# Side-chain variants of a minibinder against a streptococcal DNA repair protein

The target is a DNA repair protein from Streptococcus, or possibly one domain of it.

Target sequence: MLDAKQLRKLRRSDLFELLVEQAKEIEELQGQVKELEGKLERRELEVTDAGSIAEAALAISKVFEEAQAAADTYLYNVKRMADAKNNIDDEA

Starting minibinder sequence: SGPFAKAMKENPEKFMAAAVNAMSEDMPDLEDPDADFEGALEDVEEEIAMAKKALKERDSKIIKIILKALKEERKVYEDMLAQ

Predicted structure:
């Protein structure tokens, strides 16, 4: 059986690996949408595709923004911890 | 497939948020005398290596933010261990 420490370490490490994979996938989808928008602008796609491309772009942009907001929250929490550490040291 | 695989497939943005929040909640309390700063440093170093490898292959704004946070977290733990 995994003890609590091994379970936590495996869980954070596994979560981080999946997080990196998801971030890559979100960035790739954004790039694919940009490529399709470029093809539409050059008329390399039918005009009837424009609506579905716009809907995909909005959906991917929302997913990207929400993932970025989560990363910003993590950075903020770490900065708060670092500021707390500095205050402890400055009181010496 | 576990609960994480299901969240990943159905709502990748919700998985991202949950994973980042779990990392934030897993940070040790600086005032806890039993805190395992050595273990925390080891975890952060492994994650920094993964993030740097990912960025070397492809640019990512999200991973850049996370890498910056990881480096700041690493410094806190290094300072705690050096006293």
């Amino acid at each position: 059986m995994l003890d609590a420490k091994q379970l936590r370490k495996l869980r954070r490490s596994d979560l981080f690996e999946l997080l990196v994979e998801q971030a890559k996938e979100i960035e790739e989808l954004q790039g694919q949408v940009k490529e399709l928008e470029g093809k539409l602008e050059r008329r390399e796609l039918e005009v009837t595709d424009a609506g579905s491309i716009a809907e995909a772009a909005l959906a991917i942009s929302k997913v990207f923004e929400e993932a970025q907001a989560a990363a910003d929250t993590y950075l903020y929490n770490v900065k708060r911890m670092a500021d707390a550490k500095n205050n402890i040291d400055d009181e010496a | 497939s576990g609960p994480f695989a299901k969240a990943m497939k159905e709502n990748p943005e919700k998985f991202m948020a949950a994973a980042v929040n779990a990392m934030s909640e897993d940070m040790p309390d600086l005032e806890d005398p039993d805190a395992d700063f050595e273990g925390a440093l080891e975890d952060v170093e492994e994650e920094i290596a993964m993030a740097k490898k990912a960025l070397k292959e492809r640019d990512s704004k999200i991973i850049k933010i996370i890498l910056k946070a990881l480096k700041e977290e690493r410094k806190v733990y290094e300072d705690m261990l050096a006293q």

Nothing here is measured; all structures and effects on binding are computed predictions.

## M23->D and K68->Y

By the model's reckoning, the M23->D, K68->Y mutant binds more weakly than the parent sequence, which is the best design so far and changes only when a mutant outranks it. Binder M23, in helix 2, lies against target R12, F16 and Y74, while K68, in helix 4, touches target L75. A charge may suit the aromatic surroundings of position 23 poorly, but the mutant cannot be placed reliably, and neither mutation can be singled out.

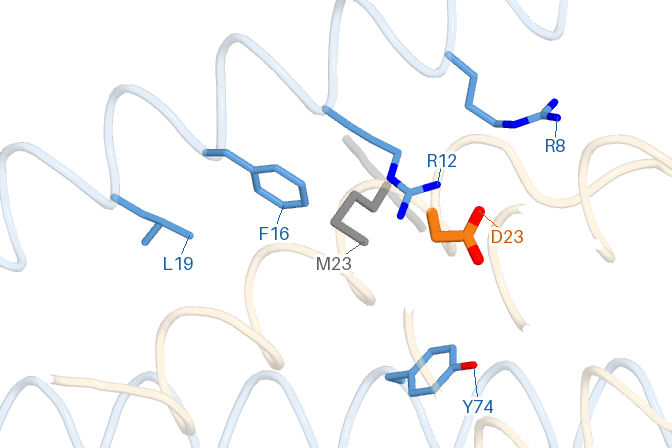
M23->D near target R12, F16 and Y74, with the old side chain gray, the new one orange and target residues blue. Dashes in these pictures mark polar contacts in a single prediction; the description keeps to bonds found in a majority of the models.

## E47->Q

The predicted effect of E47->Q on binding is negative. In binder helix 3, E47 rests against target R12 and F16 and forms a salt bridge with the arginine. Glutamine keeps the packing but offers only a hydrogen bond. Since the two side chains are similar in size, the lost charge is the likely cause.

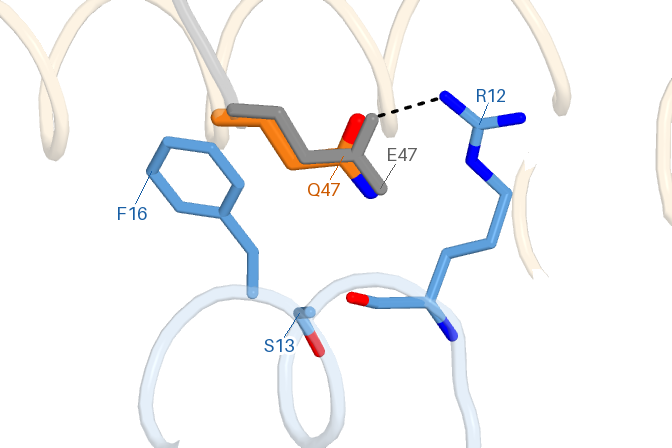
E47->Q beside target R12, S13 and F16.

## K61->R and E72->H

For the K61->R, E72->H mutant, computed affinity is far lower than for the parent sequence. Both positions lie in binder helix 4: K61 touches target F64 and makes a backbone hydrogen bond to target E27, while E72 meets target K79. No dependable bound structure emerges, so the large loss remains unexplained.

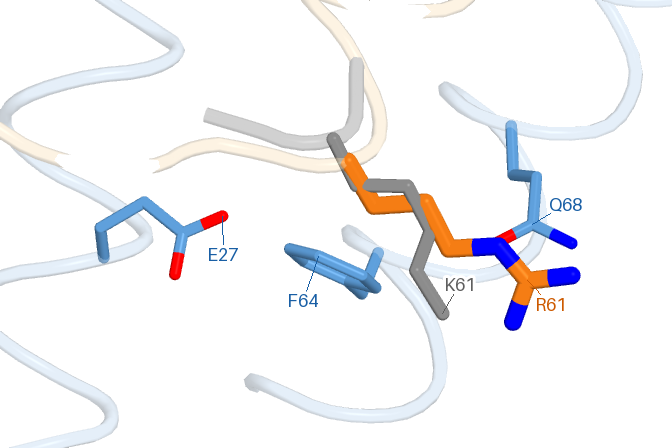
K61->R with target E27, F64 and Q68.

## P28->I and E47->D

P28->I with E47->D is predicted to be unfavorable for binding. Binder loop position 28 only grazes target M81 with either residue. D47 retains the salt bridge to target R12 and the contact with target F16, but no longer packs against the arginine. This suggests that reach matters as well as charge, although the loop mutation may contribute.

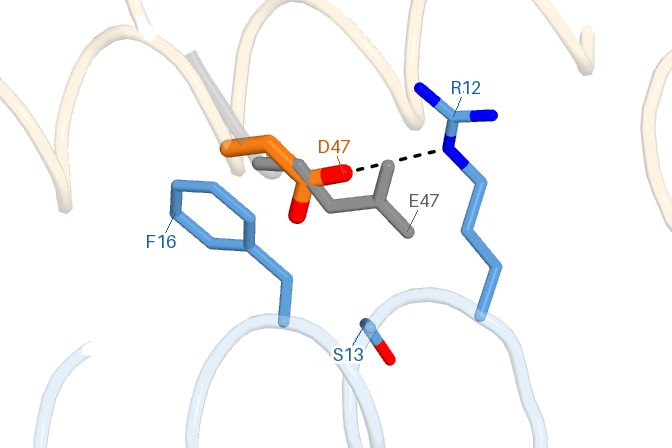
E47->D beside target R12, S13 and F16.

## D26->A

Swapped into the parent sequence, D26->A boosts predicted binding and is carried forward. This position in binder helix 2 hardly reaches target R12 before or after, so the benefit is probably indirect. Elsewhere, binder E25 and R58 gain salt bridges to target R8 and E28 respectively, and binder V20 meets target T73, while binder K61 leaves target F64.

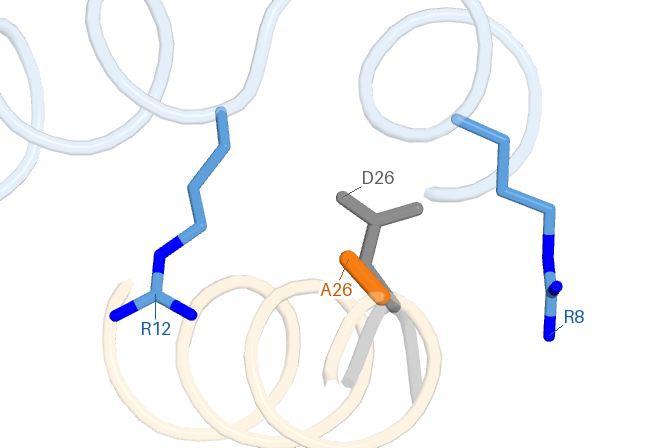
D26->A near target R8 and R12.

## N11->E and E13->W

The model rates the N11->E, E13->W mutant a weaker binder than the parent sequence. Binder loop position 11 has no lasting contact in either form. In helix 2, tryptophan keeps the contacts with target V63 and E66 and replaces a like-charge pairing with a hydrogen bond to the latter. Losses elsewhere, including binder A19 against target L15, may outweigh this apparent gain.

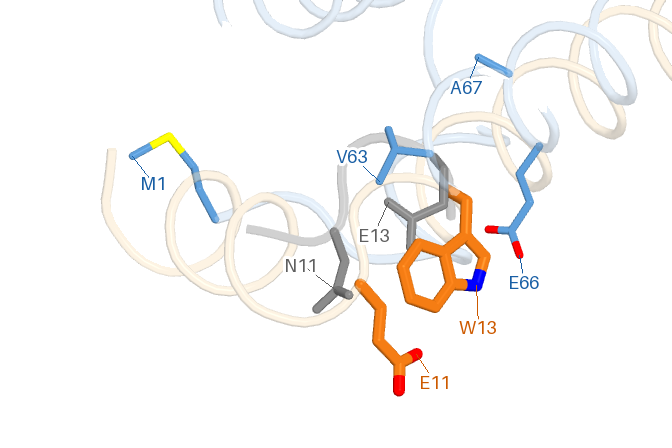
E13->W and N11->E with target V63, E66 and A67.

## E47->H and D59->E

The combined effect of E47->H and D59->E on modelled binding is negative. Histidine still touches target F16 but gives up target S13 and the salt bridge to target R12. Binder loop position 59 remains at the fringe of target E27, which makes position 47 the likelier source of the loss.

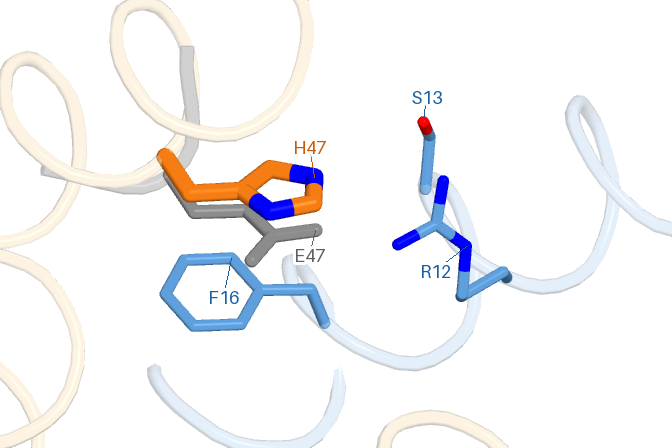
E47->H beside target R12, S13 and F16.

## E13->L and E47->D

With E13->L and E47->D, predicted affinity falls below that of the parent sequence. Leucine removes a negative charge beside target E66 and adds contact with target A67. Aspartate again keeps its salt bridge but loses packing, here against target R12 and S13. Its shorter reach may mask any benefit from leucine.

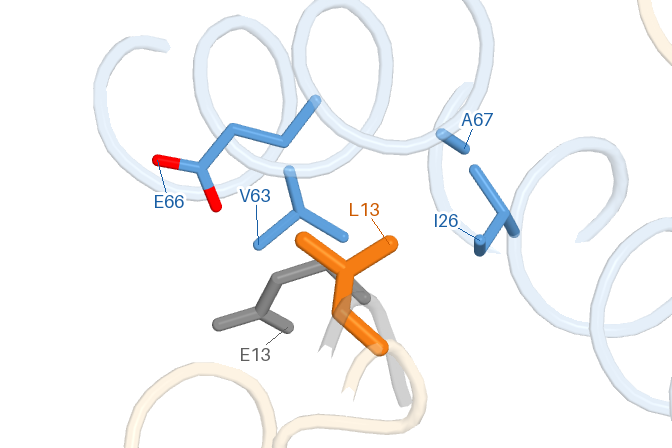
E13->L among target V63, E66 and A67.

## N11->S and E31->D

N11->S with E31->D is about neutral for predicted binding, and neither is retained. Both lie in binder loops. Position 11 still has no stable partner, and the shorter D31 lets go of target I88, suggesting that this contact is worth little.

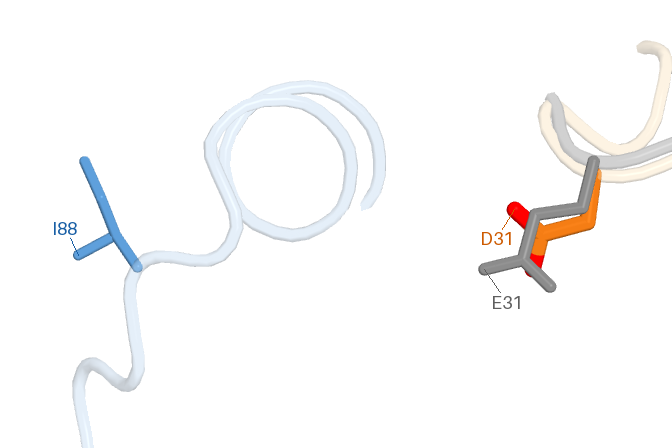
E31->D near target I88.

## S24->I and I65->T

Introduced together, S24->I and I65->T strengthen modelled binding, and both enter the parent sequence. In binder helix 2, isoleucine trades serine's hydrogen bond to target N77 for packing against target Y74 and N77. In helix 4, threonine hydrogen-bonds to target Q68 and keeps target A71 and L75, though not D72. A nonpolar group beside a ring and a hydroxyl beside an amide are both plausible gains, but their shares cannot be separated.

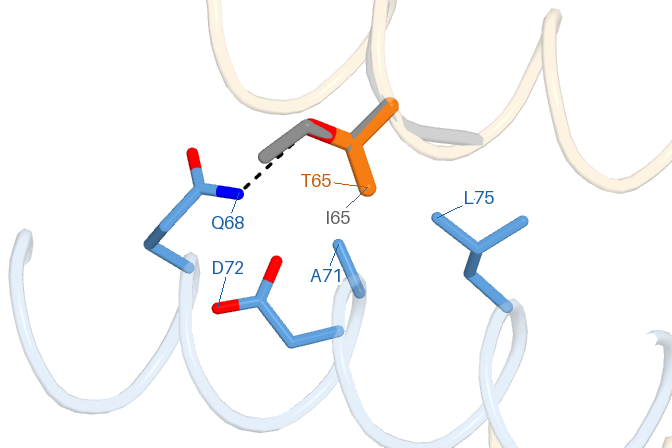
I65->T among target Q68, A71, D72 and L75.

## V20->A and E73->V

By the model's estimate, the V20->A, E73->V mutant binds less well than the parent sequence. In binder helix 2, alanine scarcely reaches target A70 and Y74, where valine sits snugly. In helix 4, V73 keeps target V78 but cannot supply glutamate's salt bridge to target R12 or hydrogen bond to target Y74. Either loss could account for the result.

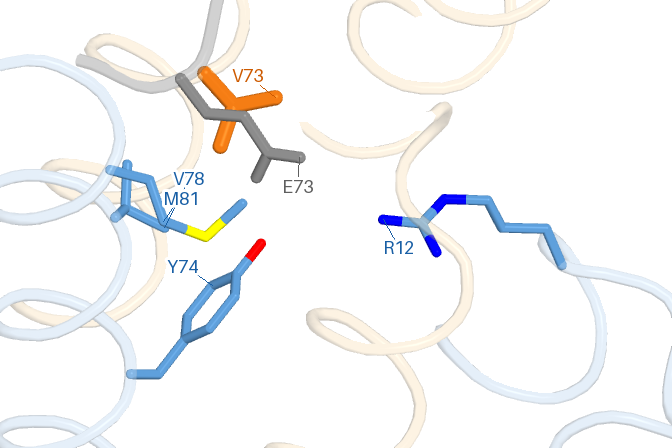
E73->V with target R12, Y74, V78 and M81.

## D59->G

The computed effect of D59->G on binding is roughly neutral, and the parent sequence stands. Both residues merely brush target E27, so this binder loop side chain appears dispensable.

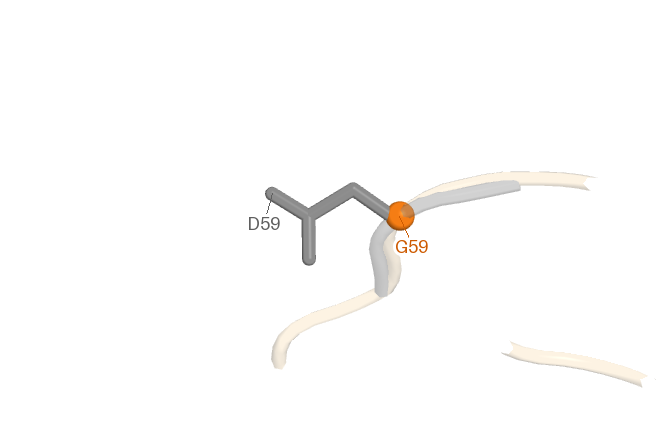
D59->G, with no target residue near enough to be drawn.

## E13->G and I66->L

The E13->G, I66->L mutant has higher predicted affinity than the parent sequence and replaces it. Glycine largely withdraws from target V63 and E66, removing a like-charge pairing. In binder helix 4, leucine keeps target F16 and A71 but leaves target Y74. Meanwhile, binder A19 and V20 gain target L19, and binder A22 gains target L15. Reduced repulsion and closer seating of helix 2 may both help, though neither mutation is tested alone.

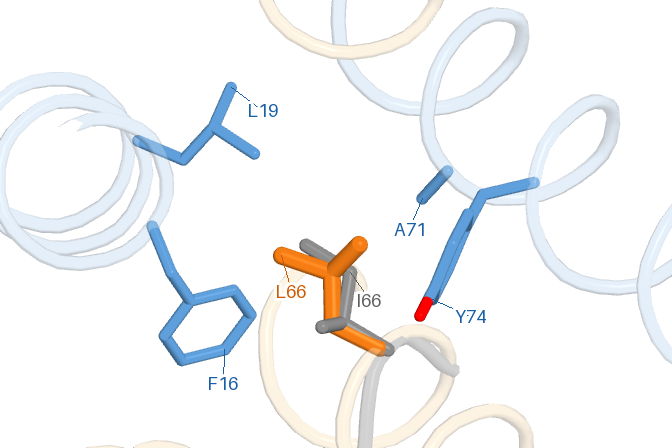
I66->L among target F16, L19, A71 and Y74.

## A18->E and K61->P

A18->E with K61->P is essentially neutral for modelled binding and is not kept. In binder helix 2, glutamate settles against target L2, which alanine only skims. Proline, lacking a backbone NH, loses the hydrogen bond to target E27 and touches target F64 instead of Q68. These changes may be minor or may cancel.

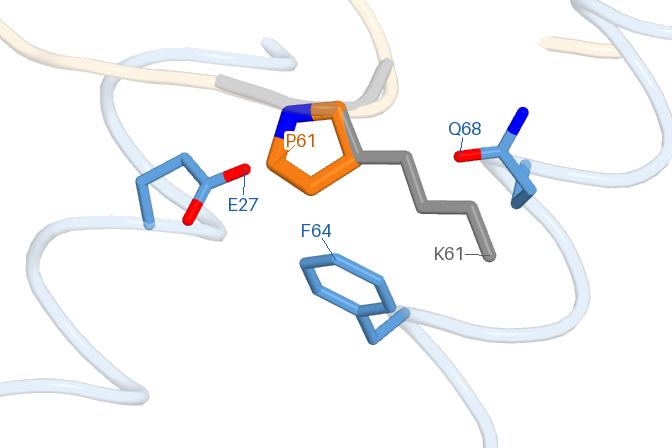
K61->P with target E27, F64 and Q68.

## A22->V and E25->K

Placed in the parent sequence, A22->V and E25->K leave predicted binding about the same, and neither is adopted. In binder helix 2, valine adds target R8 to alanine's contacts with target L7 and L15, while lysine forfeits the salt bridge to that arginine. The extra packing may offset the lost ion pair.

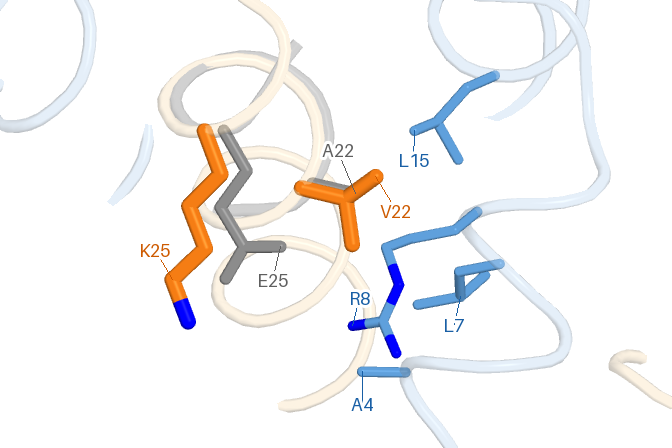
A22->V and E25->K near target L7, R8 and L15.

## M16->S and M23->D

The model judges the M16->S, M23->D mutant a far weaker binder than the parent sequence. In binder helix 2, serine reduces methionine's packing against target L19, Q22 and A67 to a hydrogen bond with the glutamine. Aspartate gains a salt bridge to target R12 but abandons target L15 and F16. The new polar bonds apparently cannot repay the lost hydrophobic contact.

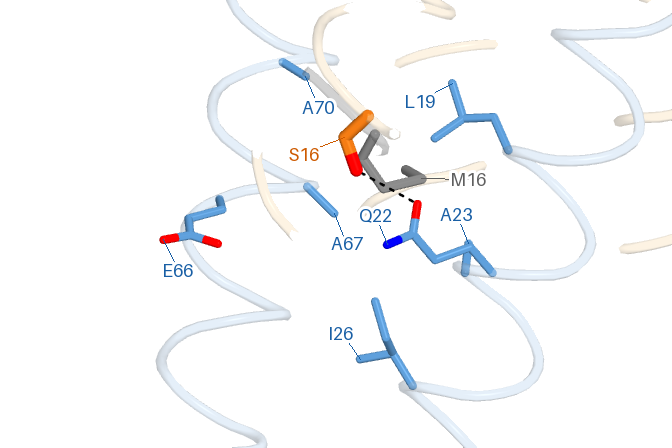
M16->S among target L19, Q22, A23 and A67.

## What the target asks of a binder

The best design carries E13->G, S24->I, D26->A, I65->T and I66->L, and is predicted to bind far better than the starting sequence.

Final sequence: SGPFAKAMKENPGKFMAAAVNAMIEAMPDLEDPDADFEGALEDVEEEIAMAKKALKERDSKIIKTLLKALKEERKVYEDMLAQ

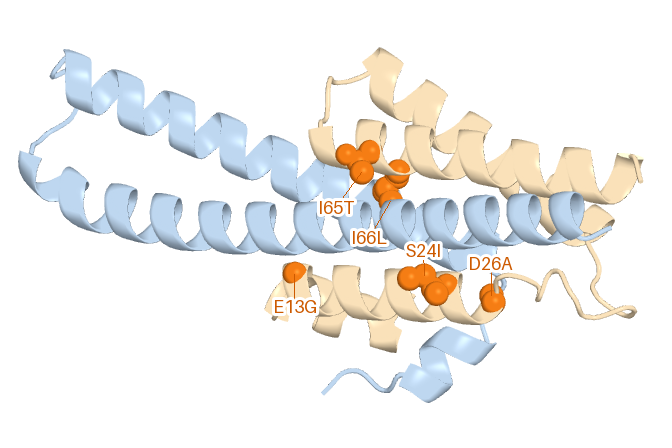
The final complex, with the target pale blue, the binder pale orange and side chains that differ from the start as orange spheres.

The predictions favor a hydrophobic center, with binder M16, V20, M23, I24 and L66 covering target L15, F16, L19, A67, A70, A71 and Y74. Beside it, they favor glutamates at binder positions 47 and 73, both paired with target R12. The evidence is firmest at 47, where every mutant bearing a replacement ranks lower and both charge and length seem to count.

Around this center, the predictions favor alanine at binder position 26 and, on the evidence of paired mutations, glycine at 13 and a hydrogen-bonding threonine at 65. Binder loop positions 11, 31 and 59 appear more tolerant. The changes to avoid are shortening or neutralizing binder E47 and, judging from double mutants, putting small or charged residues at 16, 20 or 23, removing the carboxylate at 73, or combining K61->R with E72->H.